# Sequential redesign of a minibinder against a DUF1617 family protein from Paenibacillus

The target was a DUF1617 family protein from Paenibacillus, and the binder was a minibinder of 83 residues.

Target sequence: MKLYKFELENFIAYLDKLKTDRTDTRHRVKFKGLLTDHYTELLNDANDINLDYVIKDKEGNPIVENGKYTFENDNERLSELNKLYNEEIVIDETDERKAMLLSVKESVINRGPTEFTGTEGDWYVRFCEIVEQIEYKDEQ

Starting binder sequence: SFYLKIMFYLGRVQLQGEPSDLEEFEEEFEKFVNELKEETDDEEDKEFGDEMLDILEEEIEKGKVVEEILQAKLNRVFQALHQ

All structures and all outcomes below were computed with a model, and none was measured in the laboratory.

## 1. F78V

The first step replaced F78, on the binder's helix 4, with valine. The mutation ranked better than the starting design and was carried forward. F78 had rested against the target's T40 and L43, while V78 kept only the contact with T40. Fewer contacts do not by themselves explain a predicted gain. One inference is that a large aromatic ring was more than the small T40 side chain needed beside it.

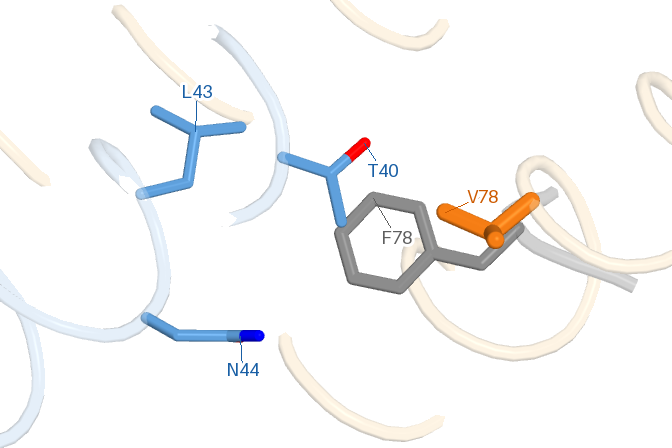
F78V on the binder, with the old side chain in gray, the new one in orange and the target's T40, L43 and N44 in blue. Throughout, dashed lines are the polar contacts of just the one model drawn; a bond that most other predictions lack is treated as absent in the text.

## 2. Y9F and V65P

Two mutations were made together: Y9F on helix 1 and V65P in the loop before helix 4. Computed binding went up, and the pair joined the working design. Neither Y9 nor F9 held a steady contact with the target. V65 had touched the target's V64, G67 and Y69, and P65 kept V64 and Y69.

Other parts of the interface shifted as well. Binder R12 came to lie against the target's E9, and binder L15 against L42 and L43. Meanwhile, Q14 lost its contact with N47, D21 its contact with N66, and L22 its backbone hydrogen bond with N66. The new nonpolar contacts of L15 may have helped, but the two mutations were not tested apart.

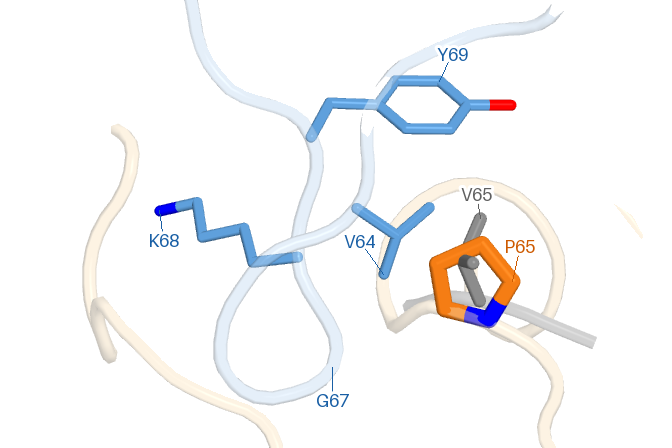
V65P on the binder, shown with the target's V64, G67, K68 and Y69.

## 3. F8K and Q71F

This step combined F8K on helix 1 with Q71F on helix 4. The pair was strongly disfavored by the calculation, so the working design stayed as it was. F8 had been in contact with the target's E9, I12 and Y39, and Q71 with N47. The model could not place the variant reliably, so its new contacts cannot be read. A likely problem is that lysine put a charge where an aromatic side chain had met the nonpolar I12 and the ring of Y39. The share due to Q71F remains unknown.

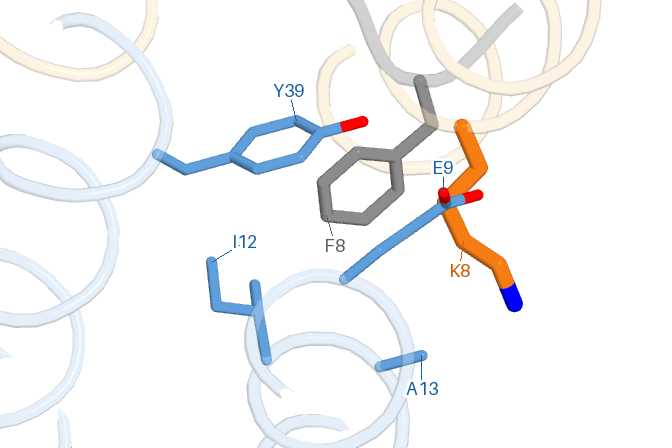
F8K on the binder, shown with the target's E9, I12, A13 and Y39.

## 4. S1F

S1, in the loop at the start of the binder, was changed to phenylalanine. The variant ranked far worse and was not kept. The backbone of S1 had made a hydrogen bond to the target's D16. In the variant that bond was gone, and the F1 side chain lay against D16 instead. A large nonpolar ring is probably a poor partner for a charged aspartate.

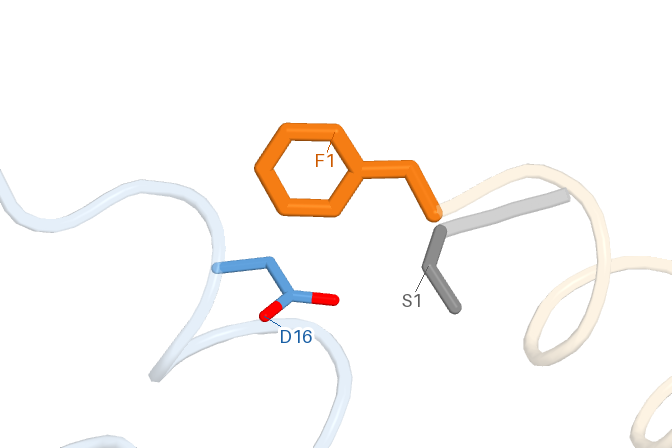
S1F on the binder, shown with the target's D16.

## 5. L4N and Q14E

Both mutations of this step, L4N and Q14E, fell on helix 1. Together they were expected to reduce affinity greatly, and the working design was unchanged. L4 had sat against the target's I12 and K32, while the side chain of Q14 had hydrogen-bonded to the backbone of L43. No trustworthy placement was obtained for the variant. Asparagine is polar and so probably suits I12 less well than leucine, and glutamate added a negative charge at position 14. The two effects cannot be separated here.

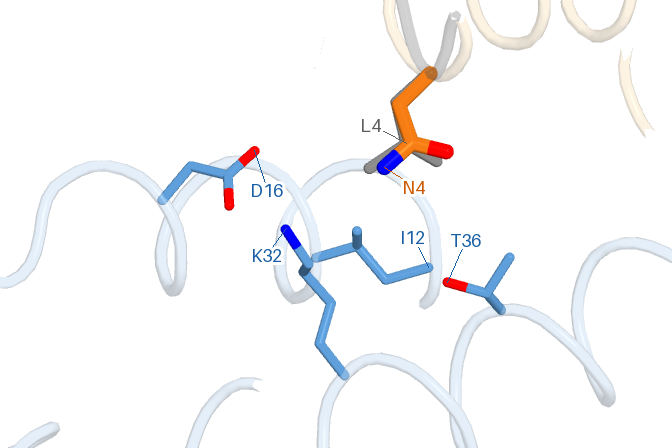
L4N on the binder, with the variant laid onto the earlier design's pose, shown with the target's I12, D16, K32 and T36.

## 6. Q14V

Here Q14 on helix 1 was replaced by valine, with no other change. Computed binding went down, and glutamine was retained. The side-chain hydrogen bond from Q14 to the backbone of the target's L43 disappeared, leaving V14 with only slight contact with L43, A46 and N50. Binder Q71 also lost its contact with N47. The simplest inference is that valine, whose side chain cannot hydrogen-bond, did not replace what glutamine had supplied.

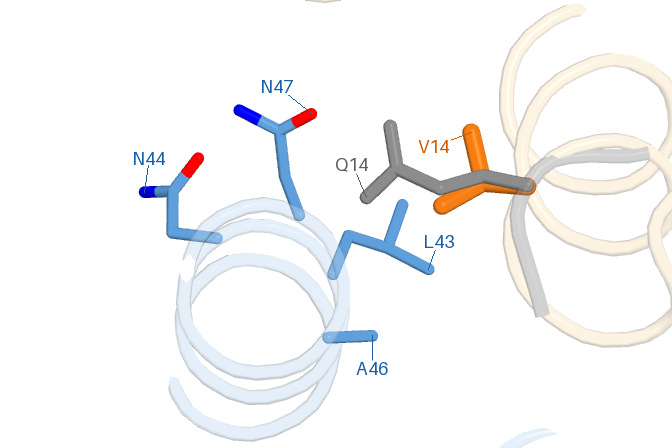
Q14V on the binder, shown with the target's L43, N44, A46 and N47.

## 7. V78H

Position 78 on helix 4 was revisited, this time with histidine in place of valine. The mutation ranked worse, and V78 stayed. Both side chains touched the target's T40, so the contacts do not account for the predicted loss. Histidine is larger and more polar than valine, and either property may suit this spot less well.

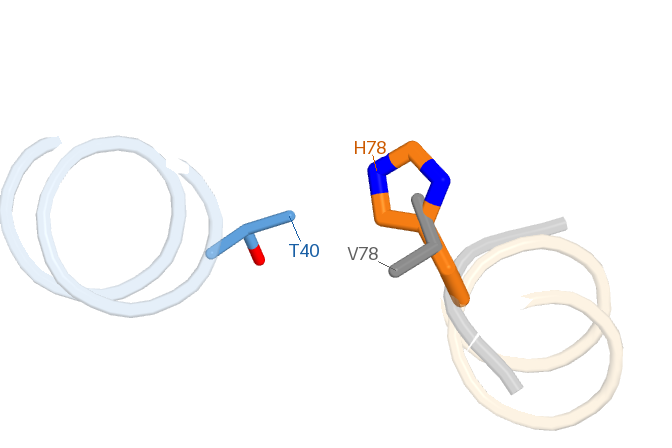
V78H on the binder, shown with the target's T40.

## 8. Q14F and L15I

Two neighbors on helix 1 were changed at once, Q14F and L15I. A large predicted loss followed, and neither mutation was adopted. F14 lay against the target's N47, but the side-chain hydrogen bond of Q14 to the backbone of L43 was gone. L15 had touched L42, L43 and Y85 and had made a backbone hydrogen bond to Y85; I15 kept only the side-chain contact with Y85. Contacts of binder R12 with E9 and of binder Q71 with N47 were lost too. Phenylalanine cannot supply glutamine's side-chain hydrogen bond, which may be part of the cause, although the pair was tested only as a unit.

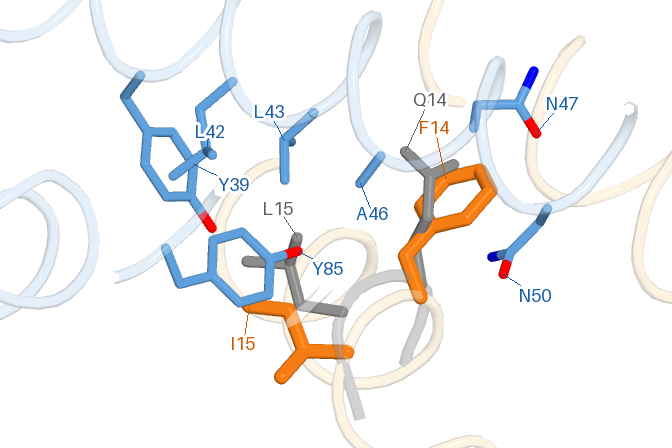
Q14F and L15I on the binder, shown with the target's Y39, L42, L43, A46, N47, N50 and Y85.

## 9. E18F and S20I

The next pair, E18F and S20I, lay in the loop between helices 1 and 2. It was favored by the calculation and entered the working design. E18 had held no steady contact with the target, whereas F18 rested against N50 and its backbone made a hydrogen bond to K68. Position 20 had only slight contact with K68 both before and after.

Nearby, binder Q14 regained contact with N47 and added a backbone hydrogen bond to N50, and the backbone of G17 bonded to R77. In exchange, R12 lost its contact with E9, L15 its backbone hydrogen bond to Y85, and Q71 its contact with N47. The new contacts point toward F18 as the likelier source of the gain, but no variant isolated it from I20.

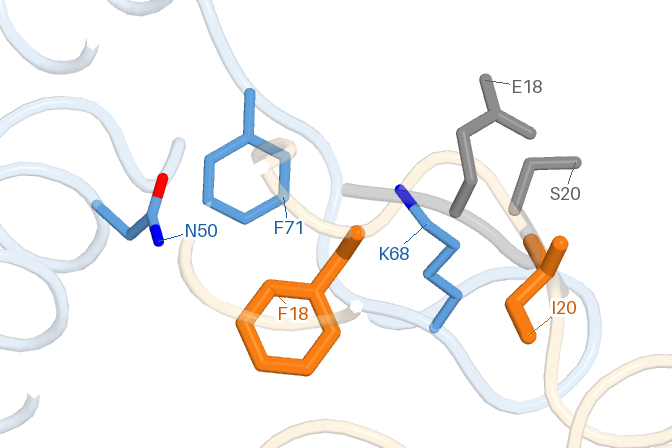
E18F and S20I on the binder, with the old binder laid onto the new pose, shown with the target's N50, K68 and F71.

## 10. L15Y and Q16L

Helix 1 was altered at two adjacent positions, L15Y and Q16L. The variant ranked far worse, leaving the working design in place. L15 had touched the target's L42, L43 and Y85, but Y15 reached only Y85. Q16 had met L78 and L81 lightly, and L16 held no steady contact.

Binder Q14 also lost its side-chain hydrogen bond to the backbone of L43, its contact with N47 and its backbone hydrogen bond to N50. Small gains elsewhere, by L4 and P65 against K32 and K68 and by Q71 against N47, did not offset this. Tyrosine is bulkier and more polar than leucine, which may explain the poorer match with L42 and L43.

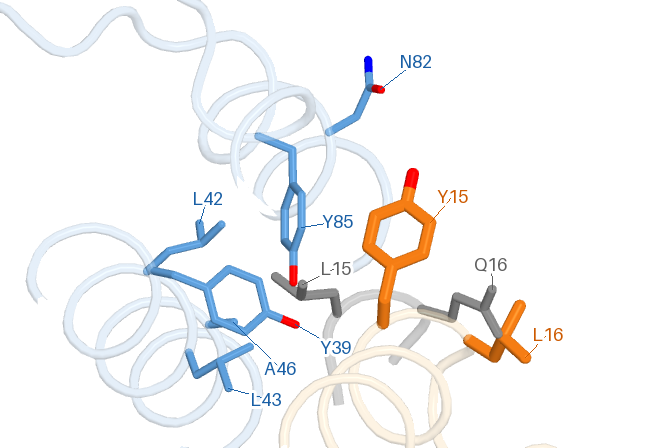
L15Y and Q16L on the binder, shown with the target's Y39, L42, L43, A46, N82 and Y85.

## 11. H82K

H82, near the end of helix 4, was changed to lysine. Predicted affinity was essentially unchanged, and histidine was kept. H82 had only grazed the target's D37, and K82 made no steady contact at all. Lysine's positive charge could in principle attract D37, but the model showed no such pairing. With so little contact on either side of the change, a flat result is unsurprising.

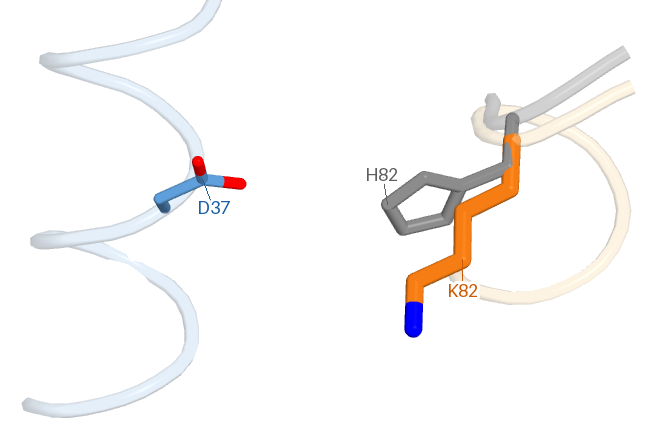
H82K on the binder, shown with the target's D37.

## 12. V78I

Position 78 was tested once more, with isoleucine replacing valine. The calculation saw no clear difference, and V78 remained in the working design. Each side chain rested against the target's T40. The two are both nonpolar and differ little in size, which probably explains the similar ranking.

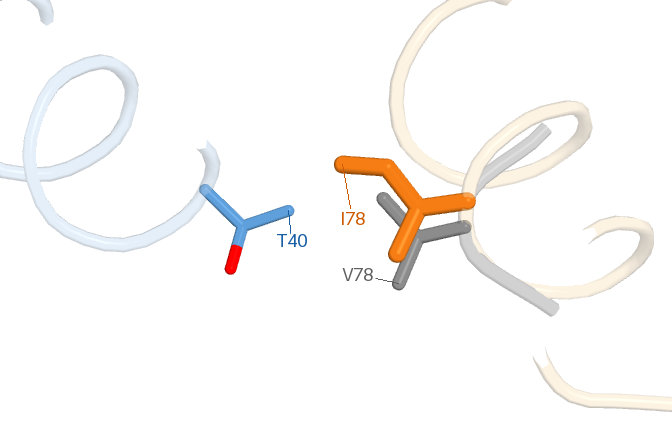
V78I on the binder, shown with the target's T40.

## 13. L22Y

L22, on helix 2, was replaced by tyrosine. The mutation was expected to reduce affinity, and leucine was retained. L22 had sat against the target's G67, whereas Y22 made only light contact with N66 and G67. The variant did gain a contact between binder P65 and K68 and a salt bridge between binder E67 and K68, yet it still ranked worse. Tyrosine's larger, more polar side chain may simply fit less closely beside G67.

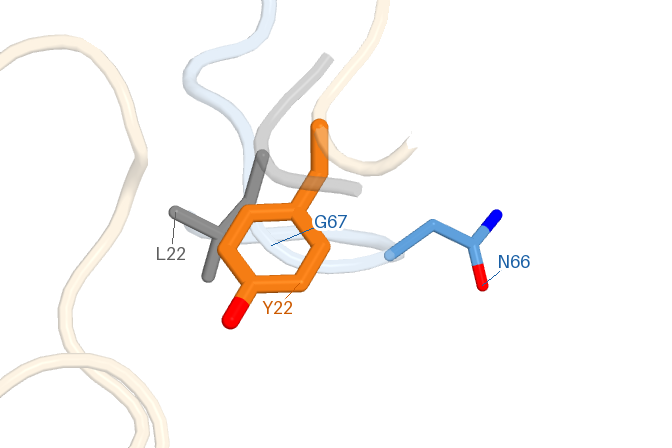
L22Y on the binder, shown with the target's N66 and G67.

## 14. Q16I and E67Q

This step joined Q16I on helix 1 to E67Q on helix 4. Computed binding went down sharply, and both original residues were kept. I16 had slight contact with the target's R77, L78, L81 and Y85, a little broader than that of Q16. Q67 kept E67's contacts with K68 and Y69 and its side-chain hydrogen bond to the backbone of Y69, but lost F71.

Binder L4, R12 and L15 each gained a contact, so the contact changes look too small to explain so large a loss. One possible factor is that glutamine lacks the negative charge that glutamate places near the positive K68. The mutations were not separated.

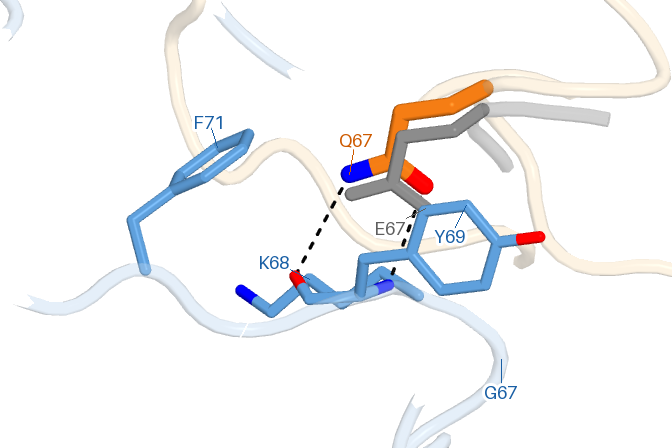
E67Q on the binder, shown with the target's G67, K68, Y69 and F71.

## 15. F18I and L74A

F18I, in the loop after helix 1, was paired with L74A on helix 4. The result was a large predicted loss, and the working design did not change. F18 had touched the target's N50 and made a backbone hydrogen bond to K68, while I18 held neither. L74 had rested against L43, which A74 met only lightly. Both new side chains are smaller, and lost contact area is a reasonable inference for the pair, though not for either mutation alone.

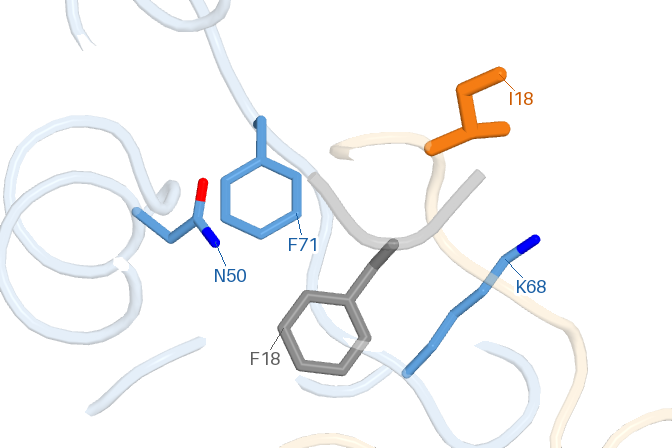
F18I on the binder, shown with the target's N50, K68 and F71.

## 16. M7R and V66H

M7R on helix 1 and V66H at the start of helix 4 were introduced together. The variant ranked far worse and was set aside. M7 had lain against the target's Y39. V66 had touched K68 and shared a backbone-to-backbone hydrogen bond with G67. The model gave no dependable position for the variant. Arginine's charge is probably less suited than methionine to the ring of Y39, but the contribution of V66H is unresolved.

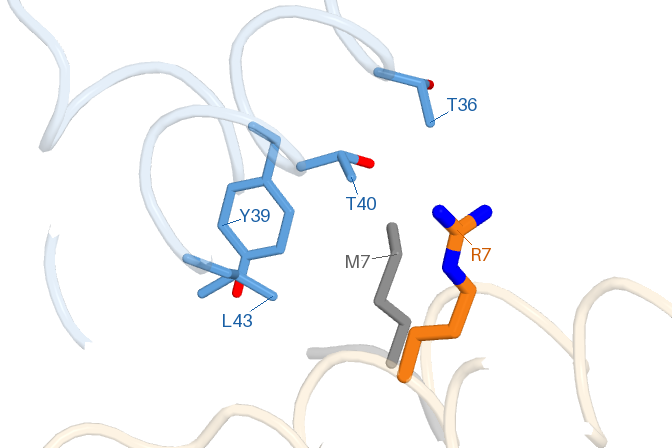
M7R on the binder, with the variant laid onto the earlier design's pose, shown with the target's T36, Y39, T40 and L43.

## 17. R12L and P65L

This step changed R12 on helix 1 and P65 in the loop before helix 4, both to leucine. The pair was heavily disfavored by the calculation, so arginine and proline stayed. R12 had formed a salt bridge with the target's E9, and P65 had touched V64 and Y69. The variant's pose was too uncertain to interpret. Leucine has no charge and cannot form that salt bridge, which offers one plausible reason. Why P65L might matter is less clear, since leucine is also nonpolar.

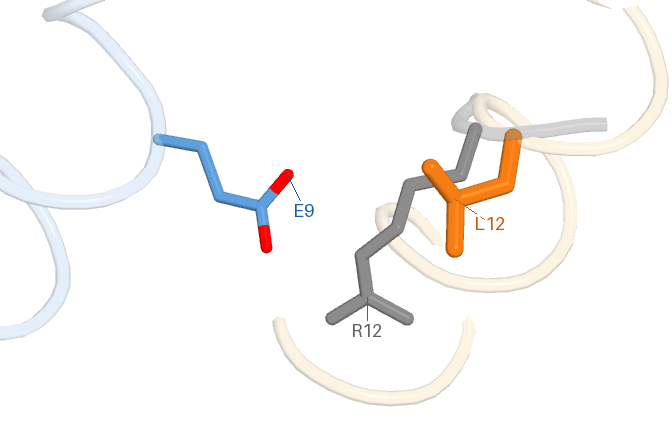
R12L on the binder, with the variant laid onto the earlier design's pose, shown with the target's E9.

## 18. L4V and L15K

Two helix 1 leucines were replaced, by L4V and L15K. Predicted affinity fell steeply, and the working design held. L4 had sat against the target's I12, and L15 against L42, L43 and Y85. Once more the model could not settle on a placement. Lysine would bring a charge to a largely nonpolar patch, a likely penalty, whereas valine is a milder change that stays nonpolar. Their effects were not measured separately in the calculation.

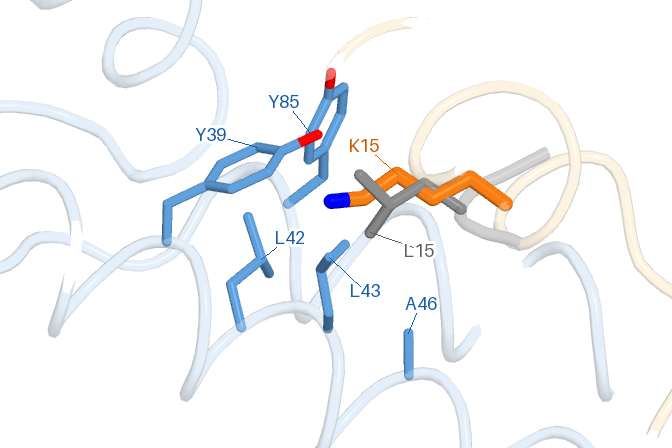
L15K on the binder, with the variant laid onto the earlier design's pose, shown with the target's Y39, L42, L43, A46 and Y85.

## 19. G17N and P65D

The mutations here were G17N, in the loop after helix 1, and P65D, in the loop before helix 4. Together they ranked far worse, and neither was carried forward. The backbone of G17 had hydrogen-bonded to the target's R77, and P65 had touched V64 and Y69. No reliable arrangement emerged for the variant. Aspartate's charge beside the nonpolar V64 is a plausible difficulty, but the role of G17N cannot be told apart.

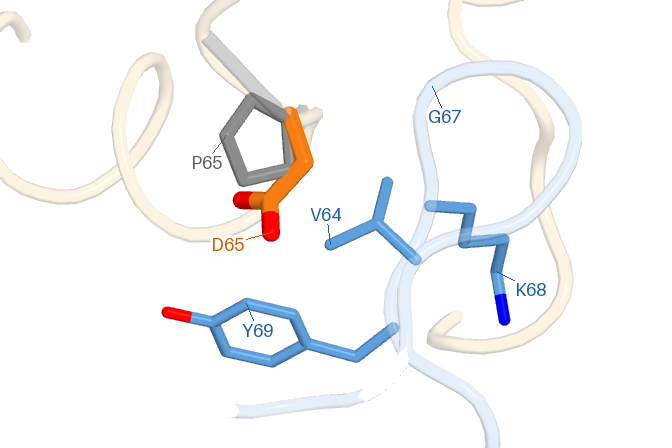
P65D on the binder, with the variant laid onto the earlier design's pose, shown with the target's V64, G67, K68 and Y69.

## Final design

The best design overall was the one reached at step 9, carrying F78V, Y9F, V65P, E18F and S20I. It ranked far better than the starting design, and its interface was modelled with confidence.

Final binder sequence: SFYLKIMFFLGRVQLQGFPIDLEEFEEEFEKFVNELKEETDDEEDKEFGDEMLDILEEEIEKGKPVEEILQAKLNRVVQALHQ

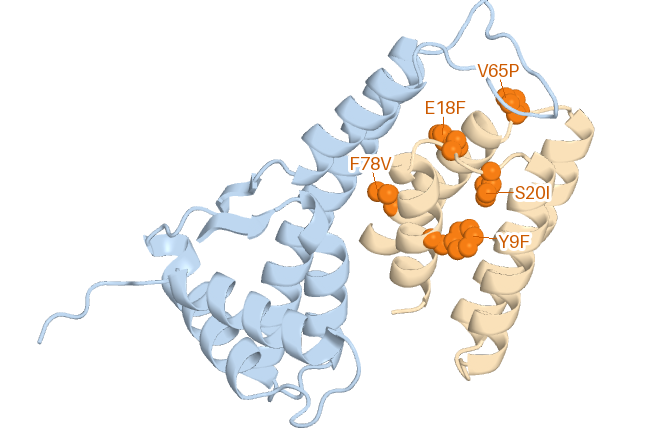
The whole final complex, with the target in pale blue, the binder in pale orange and the side chains that differ from the start as orange spheres.

## What this target wants from a binder

The predictions favor a nonpolar face on helix 1 of the binder. L4 meets the target's I12, M7 meets Y39, F8 meets E9, I12 and Y39, and L15 meets L42, L43 and Y85. Polar or charged replacements at these positions all ranked far worse, as did the nonpolar L4V and L15I. Each was tested alongside another mutation, so the preference is consistent but not proven for any single position.

Two polar residues on the same helix also appear to matter. Q14 offers a side-chain hydrogen bond to the backbone of L43. Valine there ranked worse on its own, and glutamate and phenylalanine did so within pairs. R12 forms a salt bridge with E9, and its one replacement, leucine, belonged to a pair that ranked far worse.

In the loops, an aromatic residue at position 18 is favored beside N50, with the caution that E18F and F18I were both tested in pairs. Proline at 65, against V64 and Y69, has similar support: it arrived in a favorable pair, and leucine and aspartate there appeared in unfavorable ones. At position 1, a bulky nonpolar side chain near D16 is best avoided.

On helix 2, leucine at 22 is preferred to tyrosine beside G67. On helix 4, position 78 calls for a modest nonpolar side chain next to T40: valine and isoleucine ranked alike, and both phenylalanine and histidine ranked below valine. Glutamate at 67, near K68 and Y69, and leucine at 74, against L43, are best kept, though the evidence for each comes from a pair. Position 82 seems tolerant, since histidine and lysine ranked about the same.